# Minibinder substitutions against a Pseudomonadota thioredoxin domain-containing protein

The target is a thioredoxin domain-containing protein from Pseudomonadota.

Target sequence: MTFQTALKVLLITAFLTSNSHAAENSTQTFNSGSYQQILSENAAQPFVLAIWSVDCPSCIKDMSVLSQIRQSHPDVKIIMLSTDEASATPEAANILTRHALNDLENWIFGSDDAQKLRYEIDPSWYGELPRTYFFNAEHKRIGKSGALKIEEFETQLDKIKP

Starting binder sequence: QDEPLRKRDLHRKKWNAIDRLEERHEDEPLFQQLLKEFDQFRQQMDRGELDLEAALAMAEQLLDKFEAADRQYYEQQQ

All structures and binding outcomes here come from computer models of the target–binder complex, and none is measured.

## Helix 1 and the neighboring loops

Step 1 makes the binder substitutions L5Q, D9S and L52F. Leu5 grazes target Gln115, Asp9 packs against it and forms a salt bridge with target Arg118, and Leu52 contacts target Tyr126 through packing and a backbone hydrogen bond. The variant scores far below the starting design, which remains the parent sequence. Gln5 and Ser9 make no steady contact and Phe52 keeps only the packing, so the lost polar bonds may account for the drop.

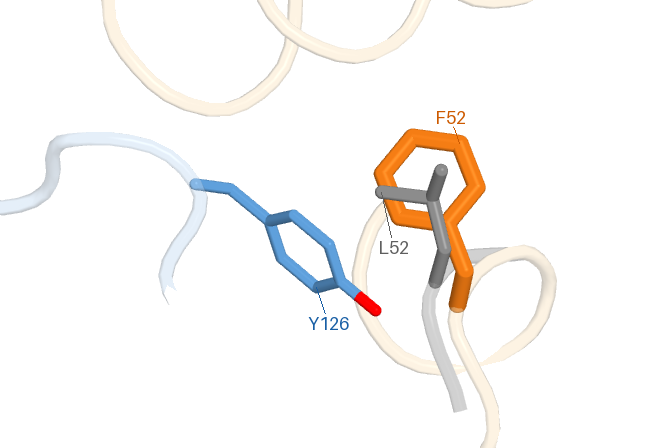
L52F beside target Tyr126, with the old side chain gray, the new one orange and target residues blue. Here and below, any dashes link polar atoms that lie close in one sampled model; the text follows the consensus of the predictions, so the two can differ.

Step 2 combines D19E, E26V and R42H. Asp19 hydrogen-bonds to target Ser58, loop residue Glu26 pairs with target Lys61, and Arg42 in helix 2 rests on target Ser145 and Gly146. Computed binding goes down sharply. Glu19 packs on target Cys56 and Pro57 without the hydrogen bond, perhaps because it is too long. Val26 cannot form a salt bridge, and His42 hardly reaches the target.

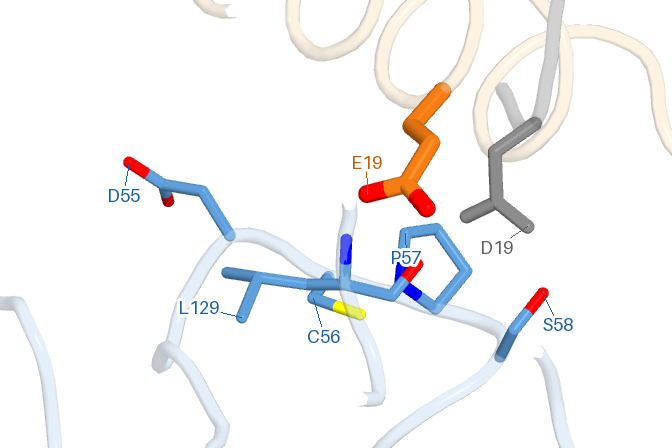
D19E near target Cys56, Pro57 and Ser58.

Step 3 introduces R8F, D9T and E23T in helix 1. Arg8 packs against target Tyr119 and Tyr126 and hydrogen-bonds to the backbone of target Pro123 and Trp125. Asp9 pairs with target Arg118, and Glu23 lies on target Pro57. The variant is predicted to bind more weakly. Thr23 keeps its contact, but Thr9 disengages, and Phe8 packs on target Arg118 and Tyr126 without hydrogen bonds. Packing alone probably cannot replace the polar contacts.

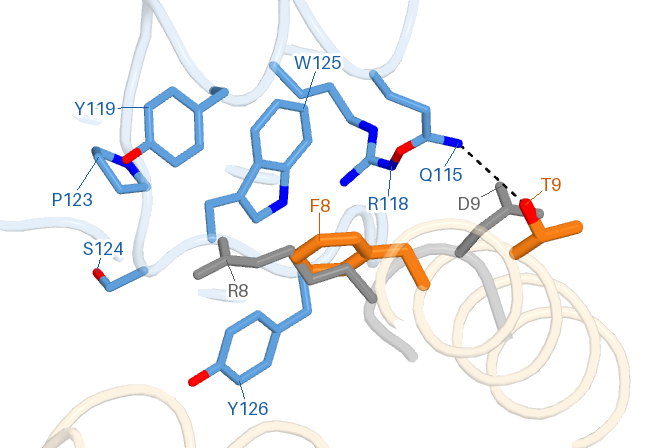
R8F and D9T near target Arg118, Pro123, Trp125 and Tyr126.

Step 4 makes W15F, L50N and L52K. Trp15 packs against target Glu128 and Ser145 and hydrogen-bonds to the target Leu129 backbone, while Leu50 brushes target Tyr126 and Leu52 packs on it. The set is computed to be highly unfavorable. No reliable binding arrangement emerges, so contacts cannot explain the result.

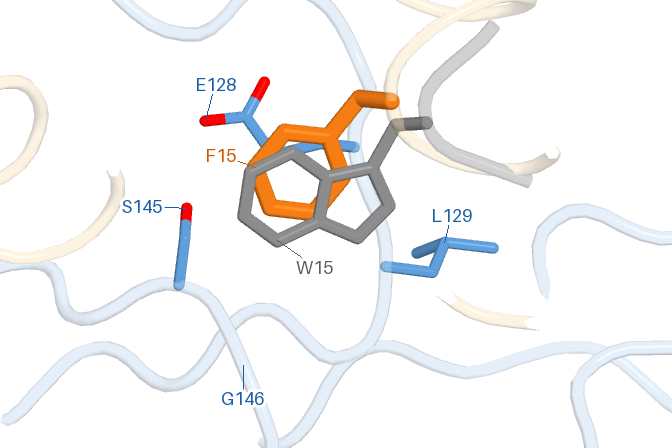
W15F with target Glu128, Leu129, Ser145 and Gly146.

Step 5 brings R20A, E26A and D51E. Arg20 lies against target Pro57, Glu26 pairs with target Lys61, and Asp51 skims target Tyr126. The variant scores below the parent sequence. Glu51 remains peripheral, and both alanines lose contact, presumably for lack of reach and charge. Binder Asn16 gains a hydrogen bond to the target Leu129 backbone, but Arg8 loses its bond to target Trp125 and Leu52 its bond to target Tyr126.

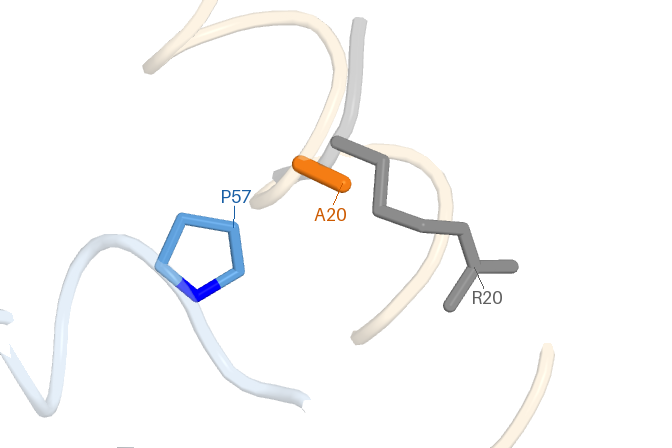
R20A beside target Pro57.

## The helix 1 face and the target's Tyr126 loop

Step 6 applies R8Y, R12S and D19L. Arg8 bonds to the target backbone at Pro123 and Trp125, Arg12 packs on target Gly127 and the like-charged Arg118, and Asp19 bonds to target Ser58. Computed binding goes down steeply. Ser12 hydrogen-bonds to the target Gly127 backbone, and binder Asp46 gains a salt bridge with target Lys144. However, Tyr8 and Leu19 only pack, and their missing hydrogen bonds may outweigh the gains.

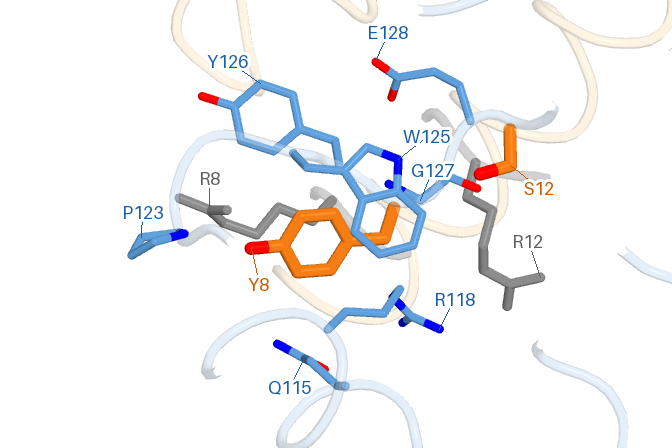
R8Y and R12S near target Arg118, Tyr126 and Gly127.

Step 7 makes H11I, D19S and M58V. His11 packs on target Tyr126, Asp19 bonds to target Ser58, and binder Met58 in helix 3 has no steady target contact. The variant is predicted to bind more tightly and becomes the parent sequence. Ile11 offers the tyrosine ring a nonpolar surface, and Ser19 preserves the hydrogen bond that glutamate and leucine lose. Val58 stays off the interface. Asn16 gains a bond to the target Leu129 backbone, although Leu52 loses its bond to target Tyr126 and Ala55 its packing there. A small polar residue plausibly suits position 19, but no substitution can be credited alone.

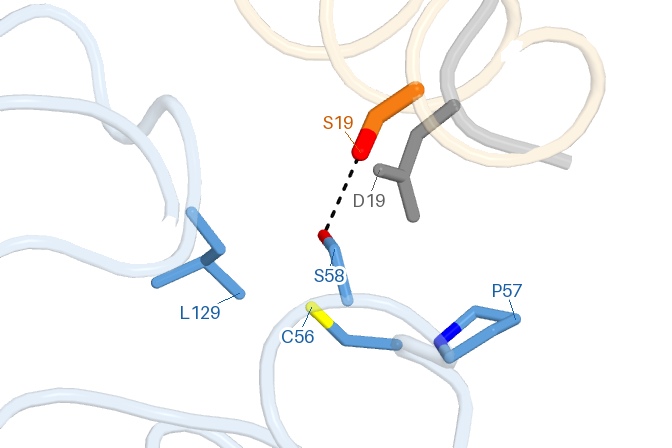
D19S near target Pro57, Ser58 and Leu129.

Step 8 introduces R8T, E23D and L50Y. Arg8 bonds to the backbone of the target's Tyr126 loop, Glu23 rests on target Pro57, and Leu50 lightly touches target Tyr126. The result scores far below the parent sequence. Asp23 adds a salt bridge with target Lys61, and Tyr50 remains marginal. Thr8 keeps only the Tyr126 packing and is probably too short to reach arginine's backbone partners.

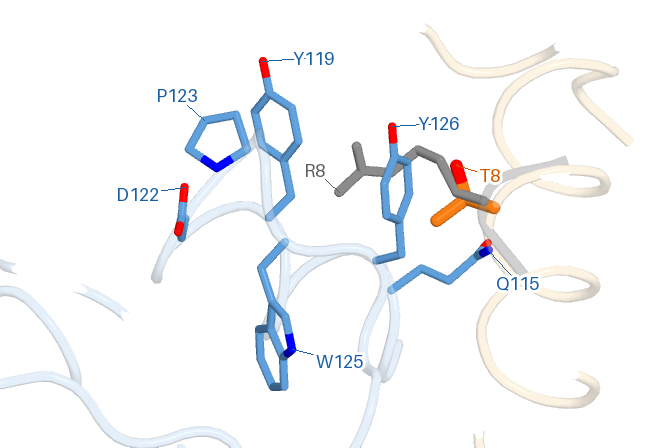
R8T near target Pro123, Trp125 and Tyr126.

Step 9 combines R8W, R20K and L50N, replacing the same arginine, the Arg20 on target Pro57 and the Leu50 bordering target Tyr126. The combination is computed to be unfavorable. Trp8 packs on target Pro123, Trp125 and Tyr126, Lys20 adds a salt bridge with target Asp55, and Asn50 packs on Tyr126. Binder Asp46 trades target Arg131 for Lys144. Like the other replacements at position 8, tryptophan lacks the backbone hydrogen bonds, which suggests that they matter more than added packing.

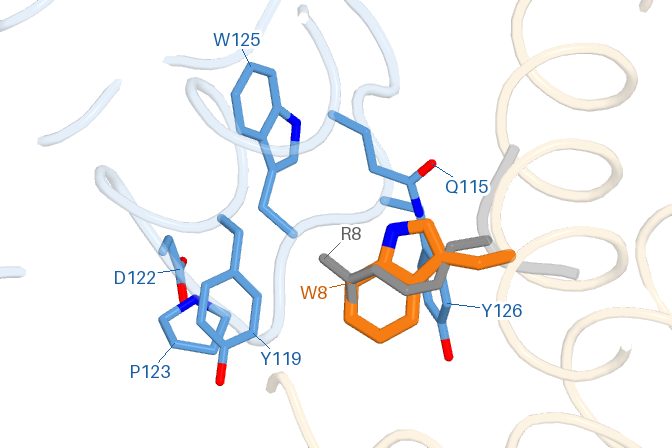
R8W near target Pro123, Trp125 and Tyr126.

## Helices 1 and 2 around target Glu128

Step 10 makes R12Q, E26D and M45K. Arg12 packs on target Gly127 near target Arg118, Glu26 pairs with target Lys61, and Met45 in helix 2 lies on target Tyr126. Much weaker binding is predicted. Gln12 bonds to the Gly127 backbone and Asp26 keeps the salt bridge. Lys45 bonds to the target Ser124 backbone and pairs with target Glu128, but sits near the positive target Arg131, while Asn16 loses its hydrogen bond. Placing a charge at a formerly nonpolar contact may cost more than the new bonds return.

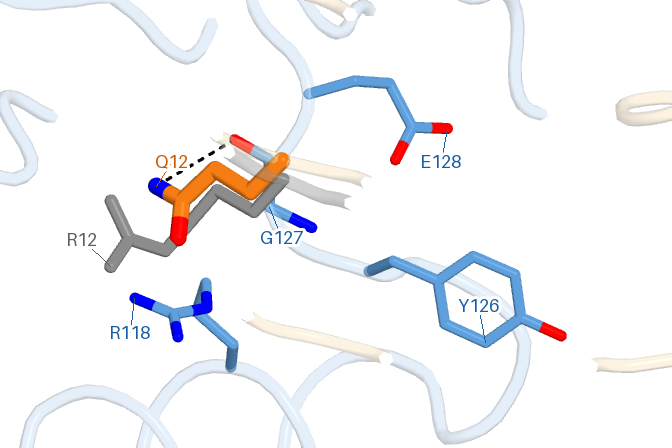
R12Q near target Arg118, Gly127 and Glu128.

Step 11 applies L10E, I11F and W15F. Leu10 has no steady target contact, Ile11 packs on target Tyr126, and Trp15 contacts target Glu128, Ser145 and the Leu129 backbone. Computed binding again goes down sharply. Glu10 stays off the interface, and Phe11 spreads onto Glu128 while Met45 shifts there from Tyr126. Phe15 retains only Glu128, and its lack of a hydrogen-bond donor is a likely contributor.

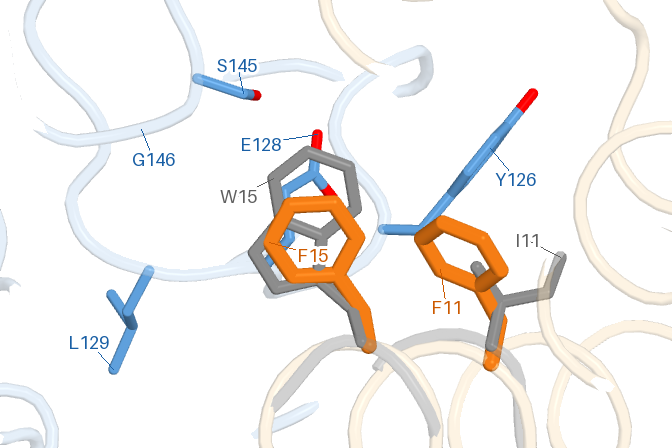
W15F and I11F near target Tyr126, Glu128 and Leu129.

Step 12 introduces W15Y, R42N and M45L. Trp15 bonds to the target Leu129 backbone, Arg42 packs on target Ser145, and Met45 on target Tyr126. The variant scores above the parent sequence and replaces it. Tyr15 packs on target Glu128 and hydrogen-bonds to the target Gly146 backbone, while Asn42 and Leu45 keep their predecessors' contacts. Binder Glu22 gains a bond to target Ser58, Asp46 pairs with target Lys144, and Ala55 returns to Tyr126, though Arg8 leaves target Tyr119. Tyrosine's ring and hydroxyl may fill both of tryptophan's roles, but the gain belongs to the whole set.

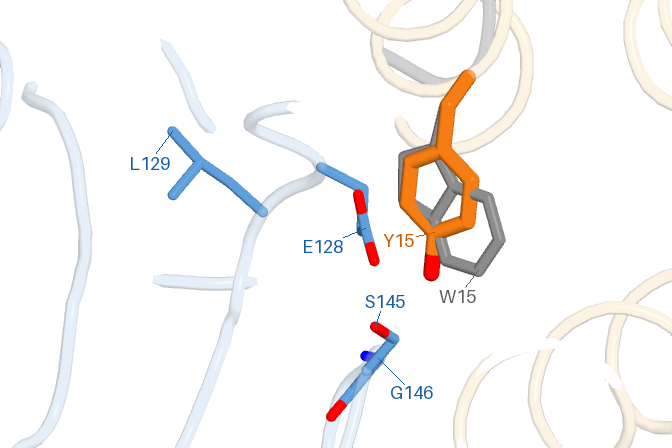
W15Y near target Glu128, Ser145 and Gly146.

## The rim and the binder's outer positions

Step 13 makes E23A, Q32A and L35V. Glu23 lies on target Pro57, whereas Gln32 and Leu35 in helix 2 have no steady contact. Computed binding is essentially unchanged, and the parent sequence stays. Ala23 only grazes the target, Ala32 and Val35 remain clear of it, and Glu22 loses its bond to target Ser58. These rim contacts appear dispensable.

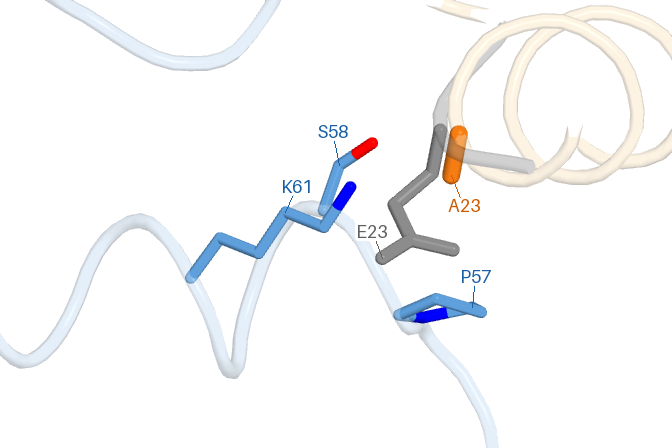
E23A near target Pro57, Ser58 and Lys61.

Step 14 brings E53D, K65R and D70E, all at helix 3 positions without steady target contact. The variant scores about level with the parent sequence and is not adopted. The new residues conserve charge and stay off the interface, which likely explains the tolerance, although the Glu22 bond again disappears.

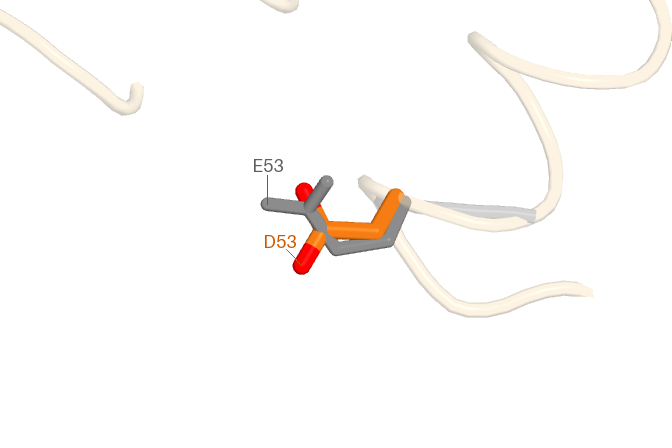
E53D, with no target residue close enough to be drawn.

Step 15 combines P4V and K14Y in helix 1 with R47N in helix 2, none replacing a steady contact. Predicted binding holds about even, leaving the parent sequence in place. The replacements also make no steady contact, so their chemistry probably matters little to the target. Arg12 loses its packing on target Arg118 without evident cost.

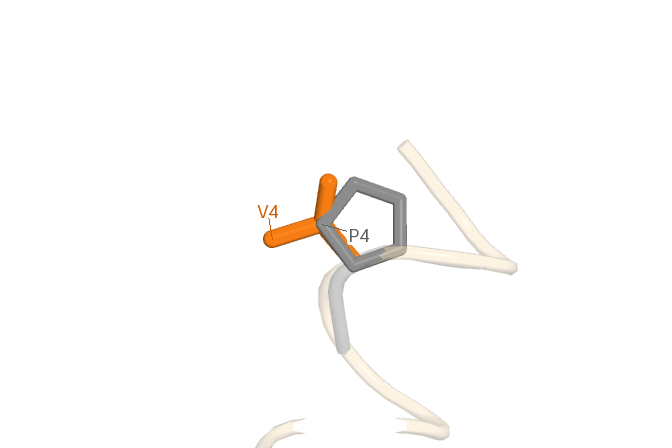
P4V, with no target residue near enough to be shown.

## The center of helix 1 and position 45

Step 16 applies L5F, Y15F and R47N. Leu5 packs on target Gln115 and hydrogen-bonds to it through the backbone, Tyr15 bonds to target Gly146, and Arg47 has no steady contact. The variant is predicted to bind more weakly. Phe5 packs on target Gln115 and Tyr119 without the bond, and Phe15 keeps only its packing on target Glu128. Asp46 loses target Lys144, while Asp9 regains target Arg118. Since R47N is tolerated in step 15, the phenylalanines are the likelier cause.

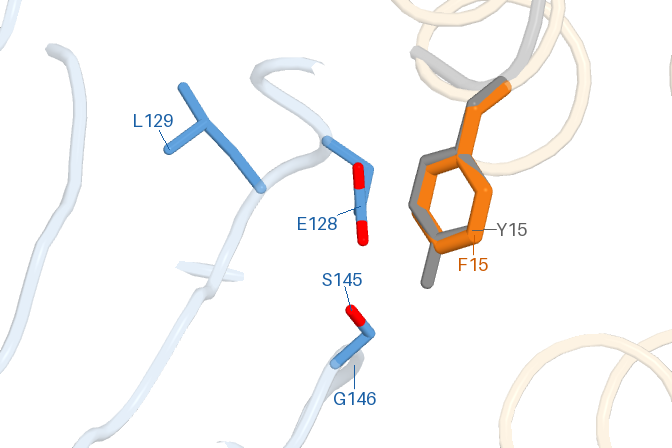
Y15F near target Glu128 and Gly146.

Step 17 introduces E22K, E23S and L45V. Glu22 bonds to target Ser58, Glu23 rests on target Pro57, and Leu45 packs on target Tyr126. Computed binding goes down. Lys22 merely brushes Ser58, Ser23 keeps Pro57 and adds a backbone hydrogen bond with target Lys61, and Asp46 loses target Lys144. Val45 no longer packs on Tyr126, a plausible cause given that the Glu22 bond is lost harmlessly in steps 13 and 14.

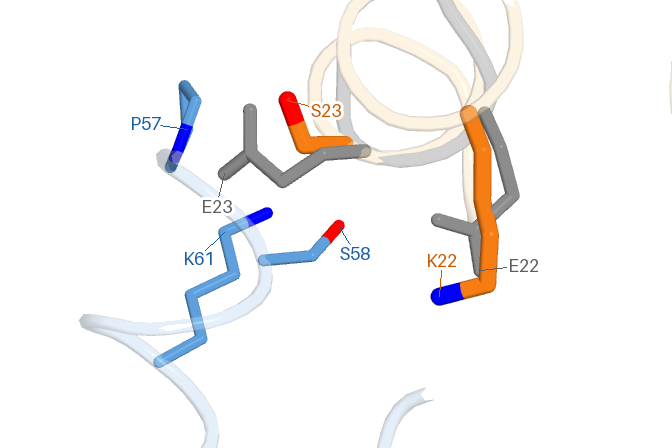
E23S and E22K near target Pro57, Ser58 and Lys61.

Step 18 makes N16S, L45P and D51S. Asn16 bonds to the target Leu129 backbone, Leu45 packs on target Tyr126, and Asp51 skims that ring. The set is computed to be strongly unfavorable. All the new residues lose contact and the binder shifts, bringing Arg47 onto Tyr126 in place of Arg8 and breaking the hydrogen bonds of Tyr15 and Ser19. Proline may distort helix 2, and Ser16 may be too short to reach the target backbone.

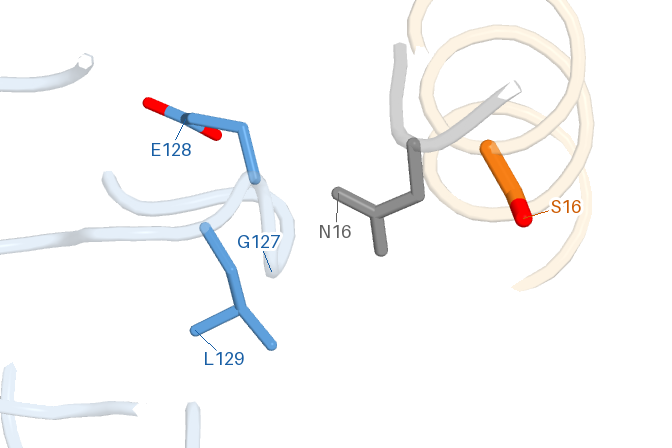
N16S near target Gly127, Glu128 and Leu129.

## The resulting interface

The best design comes from step 12 and carries H11I, W15Y, D19S, R42N, M45L and M58V. It scores far above the starting design, and its interface is predicted with confidence.

Final binder sequence: QDEPLRKRDLIRKKYNAISRLEERHEDEPLFQQLLKEFDQFNQQLDRGELDLEAALAVAEQLLDKFEAADRQYYEQQQ

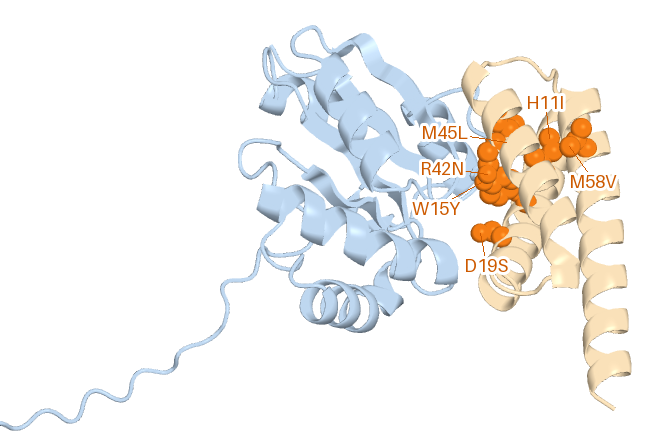
The final complex, with the target pale blue, the binder pale orange and side chains that differ from the start as orange spheres.

The predictions favor a binder that surrounds target Tyr126 with nonpolar side chains, here Ile11, Leu45, Leu52 and Ala55, and hydrogen-bonds to the nearby target backbone. They favor arginine at position 8 for target Pro123 and Trp125, asparagine at 16 for target Leu129, and an aromatic donor such as tyrosine at 15 for target Glu128 and Gly146. A small polar residue at 19 suits target Ser58. Acidic Asp46 complements target Arg131 and Lys144, as Glu26 does target Lys61. Position 23 and the outer positions tested in steps 13 to 15 appear more permissive.

Because the substitutions come in groups, each preference is an inference. The predictions argue against replacing Arg8 or Arg12, against phenylalanine at 15, against glutamate or leucine at 19, and against lysine, valine or proline at 45. More broadly, they disfavor giving up hydrogen bonds to the target backbone in exchange for extra packing or new salt bridges.